The target is an EthD family reductase from a Syntrophomonadaceae bacterium.

Target sequence, possibly a single domain: MVKIGSFYPNGEGATFDMKYYCEVYVPLLREWFGEALKKVVVDQGIYGGEPDAPPFFRAMGQFYFDTEEEGVSAYFSNLSKMAVERPNFTNITPIIQISQVIVEE

Starting minibinder, 84 residues: MTKRELLDRLIAAGKRYVGEGFFSDATDEERAEIAEAMTLNELKAQARYDIWILRKRGDEHSRRGIPVLEELIRAIEALERALQ

Modelled complex:
Amino acid sequence: MVKIGSFYPNGEGATFDMKYYCEVYVPLLREWFGEALKKVVVDQGIYGGEPDAPPFFRAMGQFYFDTEEEGVSAYFSNLSKMAVERPNFTNITPIIQISQVIVEE
Amino acid sequence: MTKRELLDRLIAAGKRYVGEGFFSDATDEERAEIAEAMTLNELKAQARYDIWILRKRGDEHSRRGIPVLEELIRAIEALERALQ
């Protein structure tokens, strides 16, 4: 199983509309990625490193696929669509990482 | 070179070496919207994804596209430096 993580760094002037992301953007990703997308986890940042420290990331989107090929193809075939949609929910440029899932309990 | 010109080169290389893709039918208006929305880093990521496809195919035509896309990545990087 492979995960593509989309990480939205926290910072001065950063905005992120979690309601739009979950209610509009994630459904669009399900449509564009199709059956290749097996699981979605959306995280809202609370703390960075220790309690009461500001979070390093305002939000994270975690998108799960069975294989590297399916994940890379689904994500990067739709990169322009995601870029066009992004201003509707954030002014943050996300950091993207593709990871092998080693342990899932 | 502008971000729009880099996008147009990316689309042209994709059509020539990768074939039918999600950029290939973009109108002039759609290209303008994409160029405004995508970062230079995202344009590089798209070019690297095209190279990834071409490497997996491995035929002679596909292999000829890799240096074209590598030159495009260098052109994108030159614009990044110019905007610092």

All structures and effects described here come from computer modelling of the interface, and none was measured.

## Design 1: F22K and K56N

In the starting binder, loop residue Phe22 lay against target Ser77, and Lys56 in helix 3 grazed target Glu69. Substituting lysine and asparagine, respectively, was predicted to impair binding. Neither new residue held a steady contact. Either loss could have mattered, and the starting design remained the current lead.

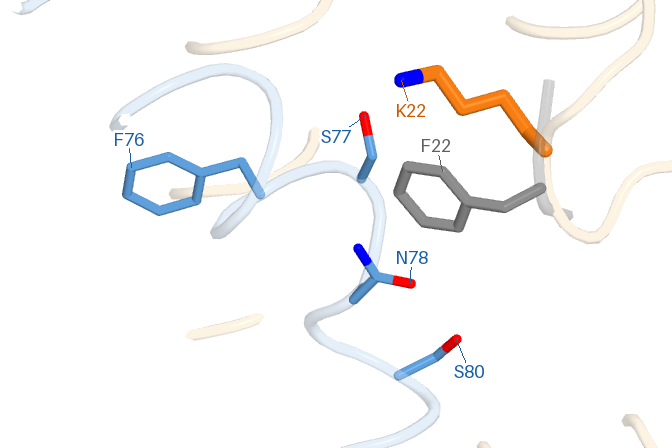
F22K, with the old side chain gray, the new one orange, and target Phe76, Ser77, Asn78 and Ser80 blue. These views use one predicted model apiece and draw its polar contacts as dashes; some don't hold up in repeat predictions, and the text doesn't count them.

## Design 2: F22N and A37V

Binder Phe22, beside target Ser77, became asparagine, while Ala37 in helix 2, resting on target Ala83 and Val84, became valine. This design was predicted to bind worse. Asn22 touched target Ser77 and Asn78 and hydrogen-bonded to Ser80 and the Ser77 backbone. Val37 kept alanine's partners and added a backbone hydrogen bond with target Arg86. These gains did not explain the decline, although a branched side chain may fit poorly at position 37.

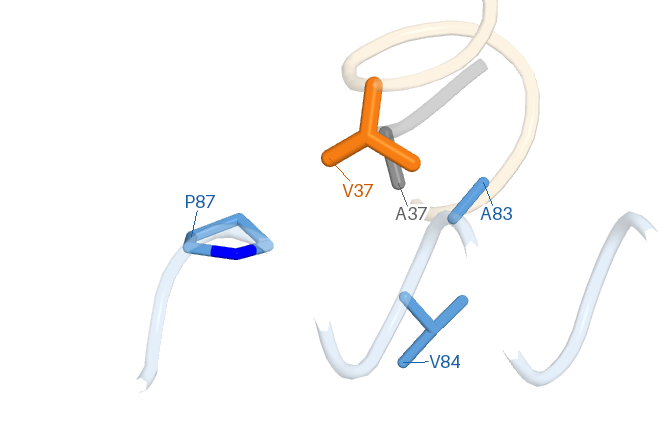
A37V beside target Ala83, Val84 and Pro87.

## Design 3: A45R and Q46M

In binder helix 3, Ala45 sat against target Phe76, and Gln46 brushed target Phe76 and Leu79. Changing them to arginine and methionine was expected to hurt severely. No reliable binding arrangement emerged. A long, charged arginine may not fit where a methyl group met an aromatic ring, but its effect was not separated from methionine's.

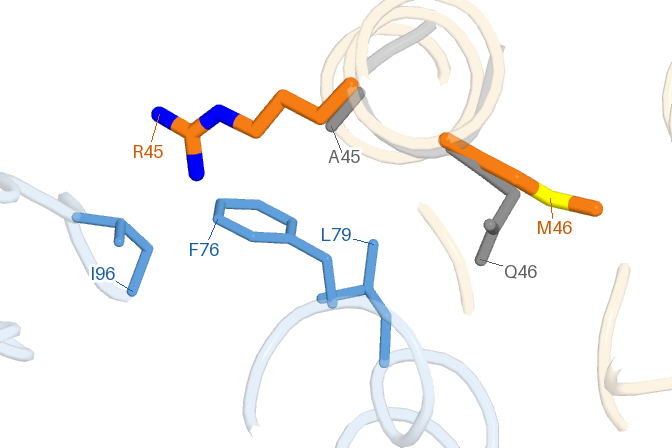
A45R and Q46M with target Phe76, Leu79 and Ile96.

## Design 4: E42I

Isoleucine replaced Glu42 in binder helix 3, which had formed a salt bridge with target Arg86. Predicted binding became far worse, and the binder could not be placed with confidence. Isoleucine has no charge to pair with arginine, so the missing salt bridge was a likely cause.

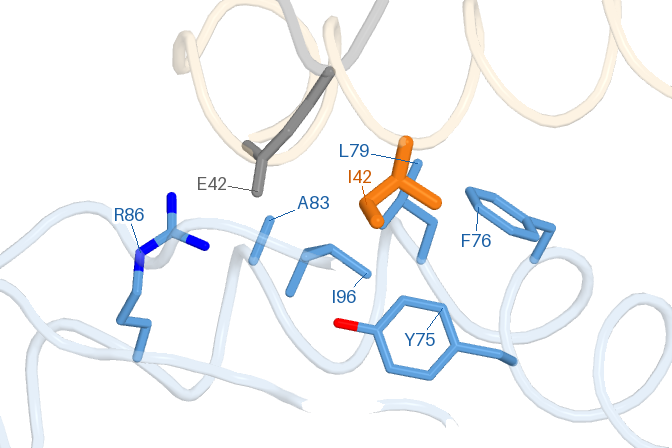
E42I overlaid on the earlier design's pose, near target Phe76, Leu79, Ala83 and Arg86.

## Design 5: E42M

The same binder glutamate, the partner of target Arg86, became methionine. The substitution was predicted to impair binding. Met42 lay against target Leu79 and Ala83. Its flexible, unbranched chain may have fitted better than isoleucine, but nonpolar contact apparently could not replace the charge pair.

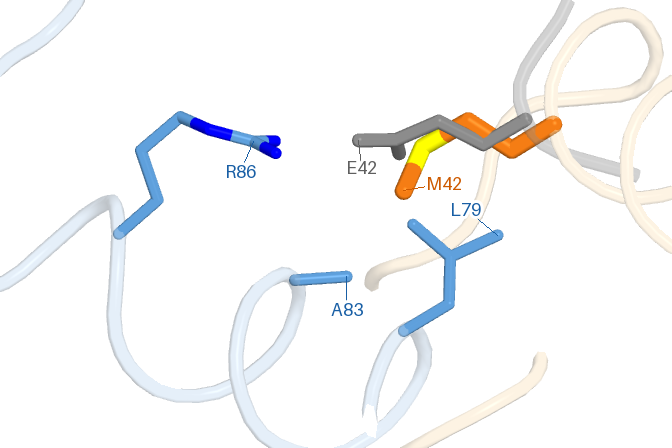
E42M with target Leu79, Ala83 and Arg86.

## Design 6: A37I

Binder Ala37, which touched target Ala83 and Val84, was enlarged to isoleucine. The design was predicted to bind much worse. Ile37 kept both partners, but binder Glu33 lost contact with target Val84, and binder Tyr49 lost its hydrogen bond to target Ser77. Extra bulk at a close approach probably disturbed the fit elsewhere.

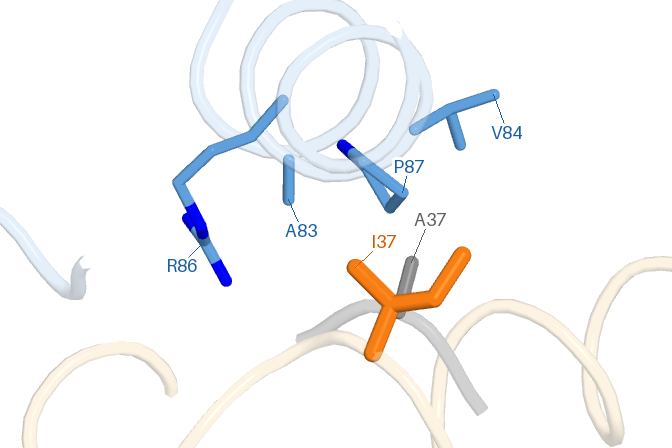
A37I with target Ala83, Val84, Arg86 and Pro87.

## Design 7: K56I

Binder Lys56, in only marginal contact with target Glu69, became isoleucine. This was expected to hurt greatly. Ile56 found no stable partner. Opposite charges attract even without close contact, so lysine may have contributed at a distance, but the contacts alone did not explain so large an effect.

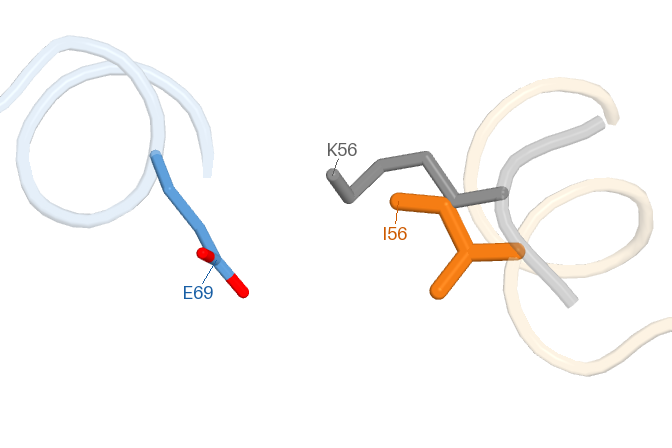
K56I and target Glu69.

## Design 8: Q46N

Binder Gln46, lightly touching target Phe76 and Leu79, was shortened to asparagine. Predicted binding was essentially unchanged, and the substitution was not kept. Asn46 made the same faint contacts, while binder Tyr49 went from hydrogen bonding with target Ser77 to simply resting against it. One amide seemed able to stand in for the other.

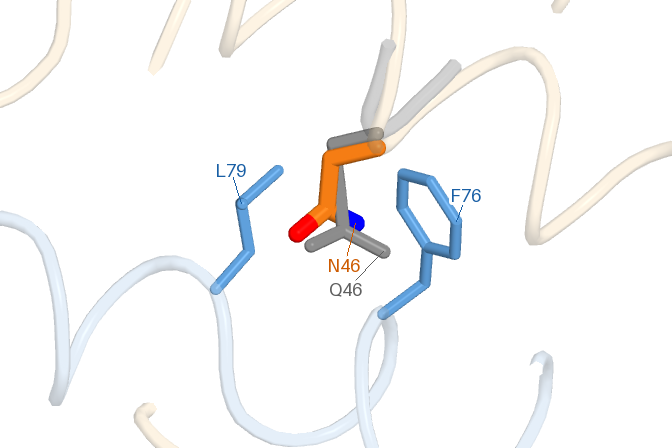
Q46N beside target Phe76 and Leu79.

## Design 9: E33I

Glu33 in binder helix 2 lay against target Val84 and was replaced by isoleucine. The substitution was predicted to improve binding, and this design became the current lead. Ile33 still met Val84, and binder Tyr49 exchanged its hydrogen bond to target Ser77 for packing. That exchange had brought no gain in design 8, so the likelier benefit was a nonpolar neighbour for the target's valine.

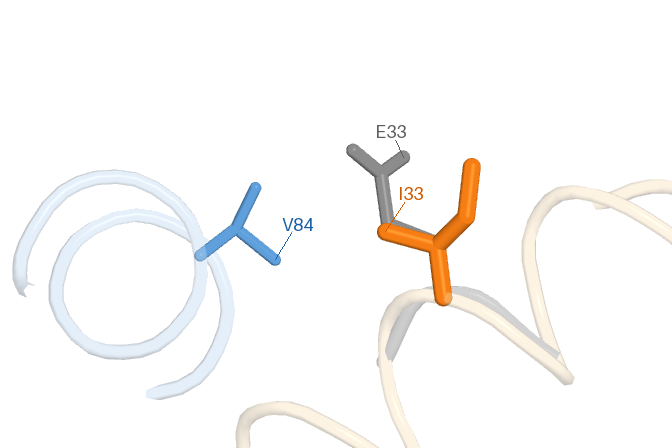
E33I and target Val84.

## Design 10: F22L and I33E

Binder Phe22, which had no lasting contact in the current lead, became leucine, and Ile33, on target Val84, reverted to glutamate. The pair was expected to make little difference and was not adopted. Leu22 reached target Asn78, Glu33 stayed on Val84, and binder Ala45 lost contact with target Phe76. Leucine may have offset the cost of giving up Ile33.

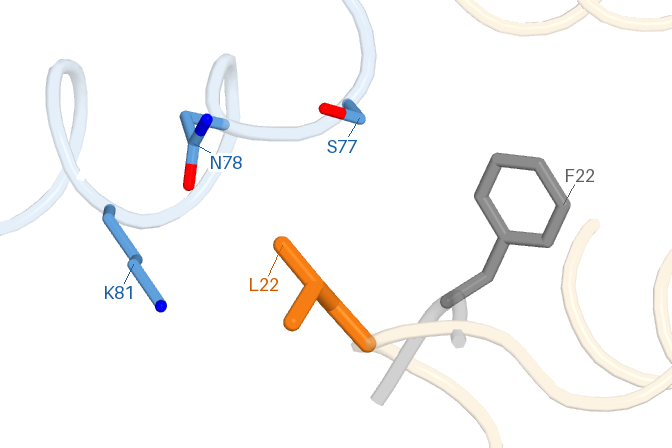
F22L with target Ser77, Asn78 and Lys81.

## Design 11: E42A and K56M

Alanine replaced binder Glu42, which touched target Leu79 and paired with Arg86, and methionine replaced binder Lys56, at the fringe of target Glu69. Together they were predicted to impair binding sharply. The modelling yielded no dependable complex. Both positions had been sensitive to losing their charge individually, so either substitution could have contributed.

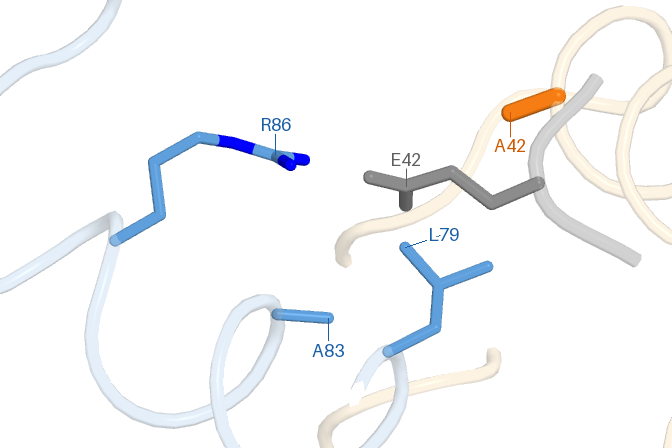
E42A with target Leu79, Ala83 and Arg86.

## Design 12: M38Y and Q46I

Binder loop residue Met38, lying on target Leu79 and Ser80, became tyrosine. Binder Gln46, skimming target Phe76 and Leu79, became isoleucine. Much worse binding was predicted.

The binder shifted, with Tyr38 on target Ala83 and Arg86 and Ile46 on target Leu79. Binder Phe22 and Phe23 also reached Leu79, and binder Asp25 hydrogen-bonded to target Ser80, but the binder's Ala37 and Ala45 left their partners. The new contacts apparently did not make up for the original close fit.

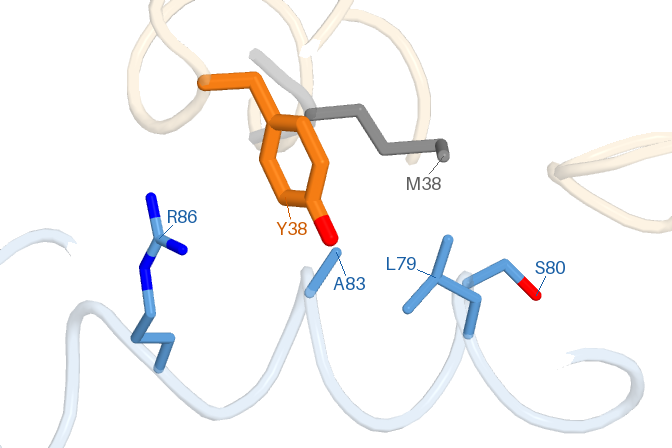
M38Y with target Leu79, Ser80, Ala83 and Arg86.

## Design 13: F23L and I33K

Binder loop residue Phe23, against target Ser80, became leucine, and Ile33, against target Val84, became lysine. The design was predicted to bind about as well as the current lead, which was retained. Leu23 only grazed Ser80, while Lys33 still met Val84. The hydrocarbon stretch of lysine may have served much as isoleucine did, though opposing effects could also have cancelled.

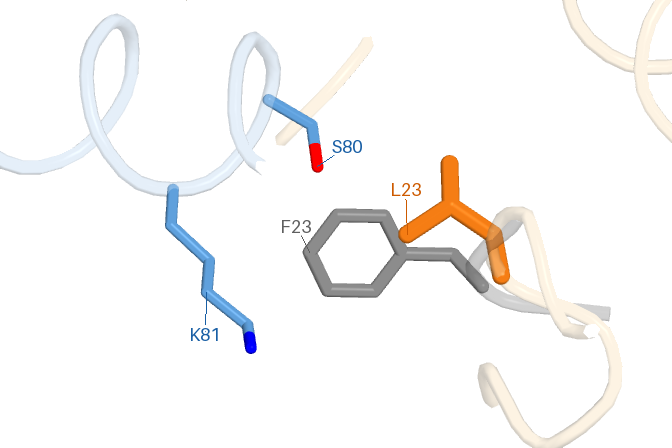
F23L beside target Ser80 and Lys81.

## Design 14: E42Y

Tyrosine took the place of binder Glu42, which contacted target Leu79 and formed the salt bridge to Arg86. The change was expected to hurt badly, and it left the binder's placement uncertain. Tyrosine can form hydrogen bonds but is bulky and uncharged, so this result again suggested a need for the carboxylate.

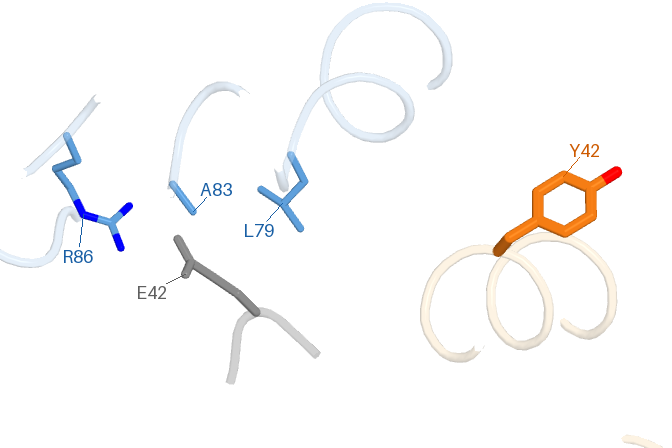
E42Y overlaid on the earlier design's pose, with target Leu79, Ala83 and Arg86.

## Design 15: F22L and D50Y

Neither binder Phe22 nor Asp50 in helix 3 contacted the target consistently. Replacing them with leucine and tyrosine was expected to help, and both joined Ile33 in the current lead. Leu22 just brushed target Ser77, and Tyr50 had no steady partner. Binder Gln46 gained a hydrogen bond to the backbone of target Phe76, while binder Ala45 lost its contact with that residue. The benefit may have come from a small adjustment in fit, and it could not be assigned to either substitution.

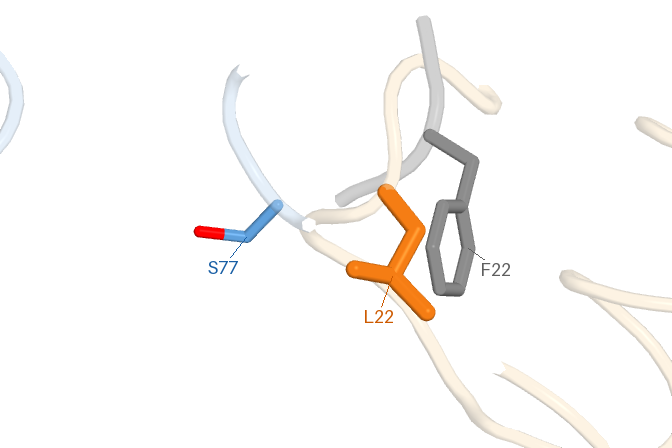
F22L and target Ser77.

## Design 16: I34E and Q46F

Ile34 in binder helix 2, resting on target Ser80, became glutamate. Binder Gln46, now hydrogen-bonded to the backbone of target Phe76, became phenylalanine. The result was predicted to bind worse. Glu34 stayed on Ser80, and Phe46 lay against target Phe76 and Leu79. Losing the hydrogen bond or partly burying an unpaired charge could have been responsible.

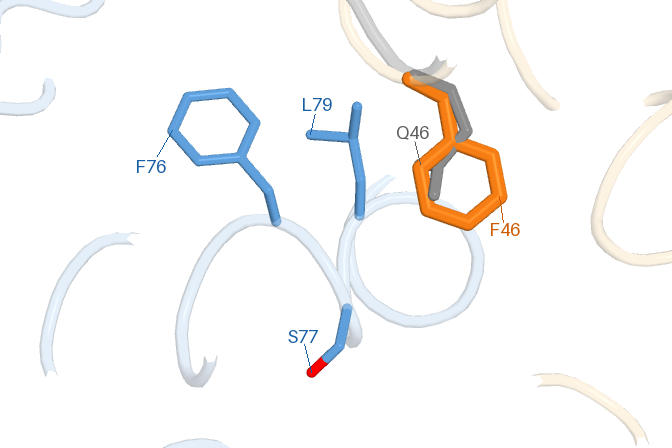
Q46F with target Phe76, Ser77 and Leu79.

## Design 17: F23G and W52V

Binder Phe23, by now scarcely touching target Ser80, became glycine. Trp52 in binder helix 3, lying against target Glu69 and Val72, became valine. The pair was predicted to improve binding and was carried into the current lead.

Gly23 remained at the edge of Ser80, and Val52 had no stable contact. Elsewhere, binder Leu22 settled onto target Leu79 and Ser80, binder Met38 reached target Ala83, and binder Tyr49 left target Ser73 and Ser77. Removing large rings, perhaps aided by glycine's flexibility, may have let the loops fit more closely. Neither substitution was tested alone.

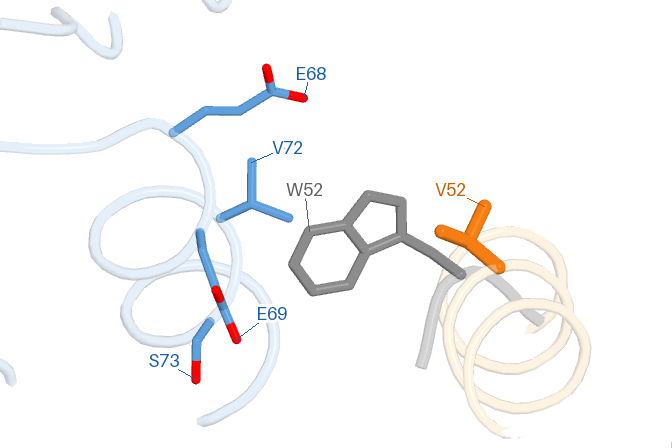
W52V with target Glu68, Glu69, Val72 and Ser73.

## Design 18: L22V and A37L

Valine replaced binder Leu22, on target Leu79 and Ser80, and leucine replaced binder Ala37, on target Ala83 and Val84. This was predicted to impair binding greatly. Val22 kept only Ser80. Leu37 added target Pro87, but binder Ile33 lost Val84 and binder Met38 lost Ala83. As with A37I, bulk at position 37 seemed to displace neighbours, although the shorter residue at 22 may have shared the blame.

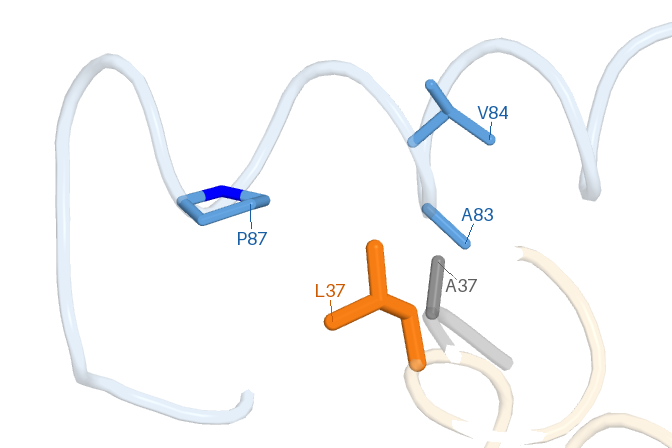
A37L beside target Ala83, Val84 and Pro87.

## Design 19: L22V and M38I

Binder Leu22 and Met38 both touched target Leu79 and Ser80, and Met38 also reached target Ala83. With valine and isoleucine in their places, the design was predicted to bind far worse. No convincing bound arrangement was found. Both replacements branch next to the backbone and have less reach, which may have kept the loops from covering this patch.

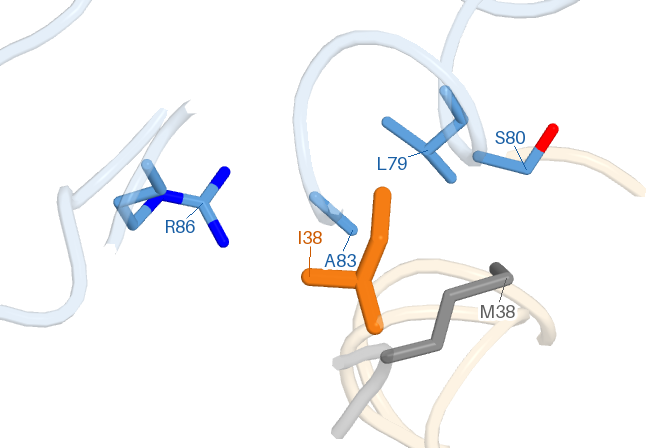
M38I with target Leu79, Ser80, Ala83 and Arg86.

## The final design and the target's preferences

Design 17 was the best overall, carrying F22L, F23G, E33I, D50Y and W52V. It was predicted to bind far better than the starting design, and its interface was modelled with confidence.

Final sequence: MTKRELLDRLIAAGKRYVGEGLGSDATDEERAIIAEAMTLNELKAQARYYIVILRKRGDEHSRRGIPVLEELIRAIEALERALQ

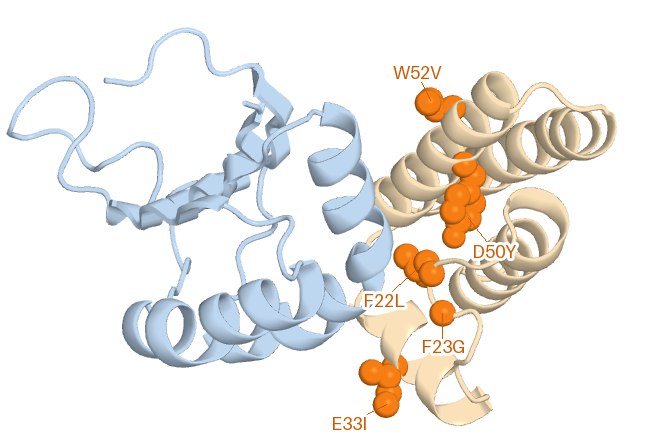
The final complex, with the target pale blue, the binder pale orange and the side chains that differ from the start as orange spheres.

The predictions favored a binder that covered a mostly helical, largely nonpolar target surface, formed chiefly by Val72, Phe76, Leu79, Ser80, Ala83 and Val84, and offered a negative charge to target Arg86. Binder Glu42 supplied that charge, and every replacement tried was expected to hurt. Alanine was preferred at binder position 37, against target Ala83 and Val84, and probably at 45, against target Phe76.

Nonpolar binder side chains made much of the remaining interface: Leu22 and Met38 over target Leu79 and Ser80, Ile33 on target Val84, and Ile34 on target Ser80. Binder Gln46 offered an amide to the backbone of target Phe76. Binder Tyr49 covered target Val72 and Phe76, although it was never varied. Lysine was favored at binder position 56 despite its slight contact, while the large rings at 23 and 52 could be removed together.

The predictions argued against removing the charge at binder position 42 or 56 and against enlarging 37. Less certainly, because the evidence came from paired substitutions, they also disfavored valine at 22, glutamate at 34, tyrosine or isoleucine at 38, arginine at 45 and nonpolar residues at 46.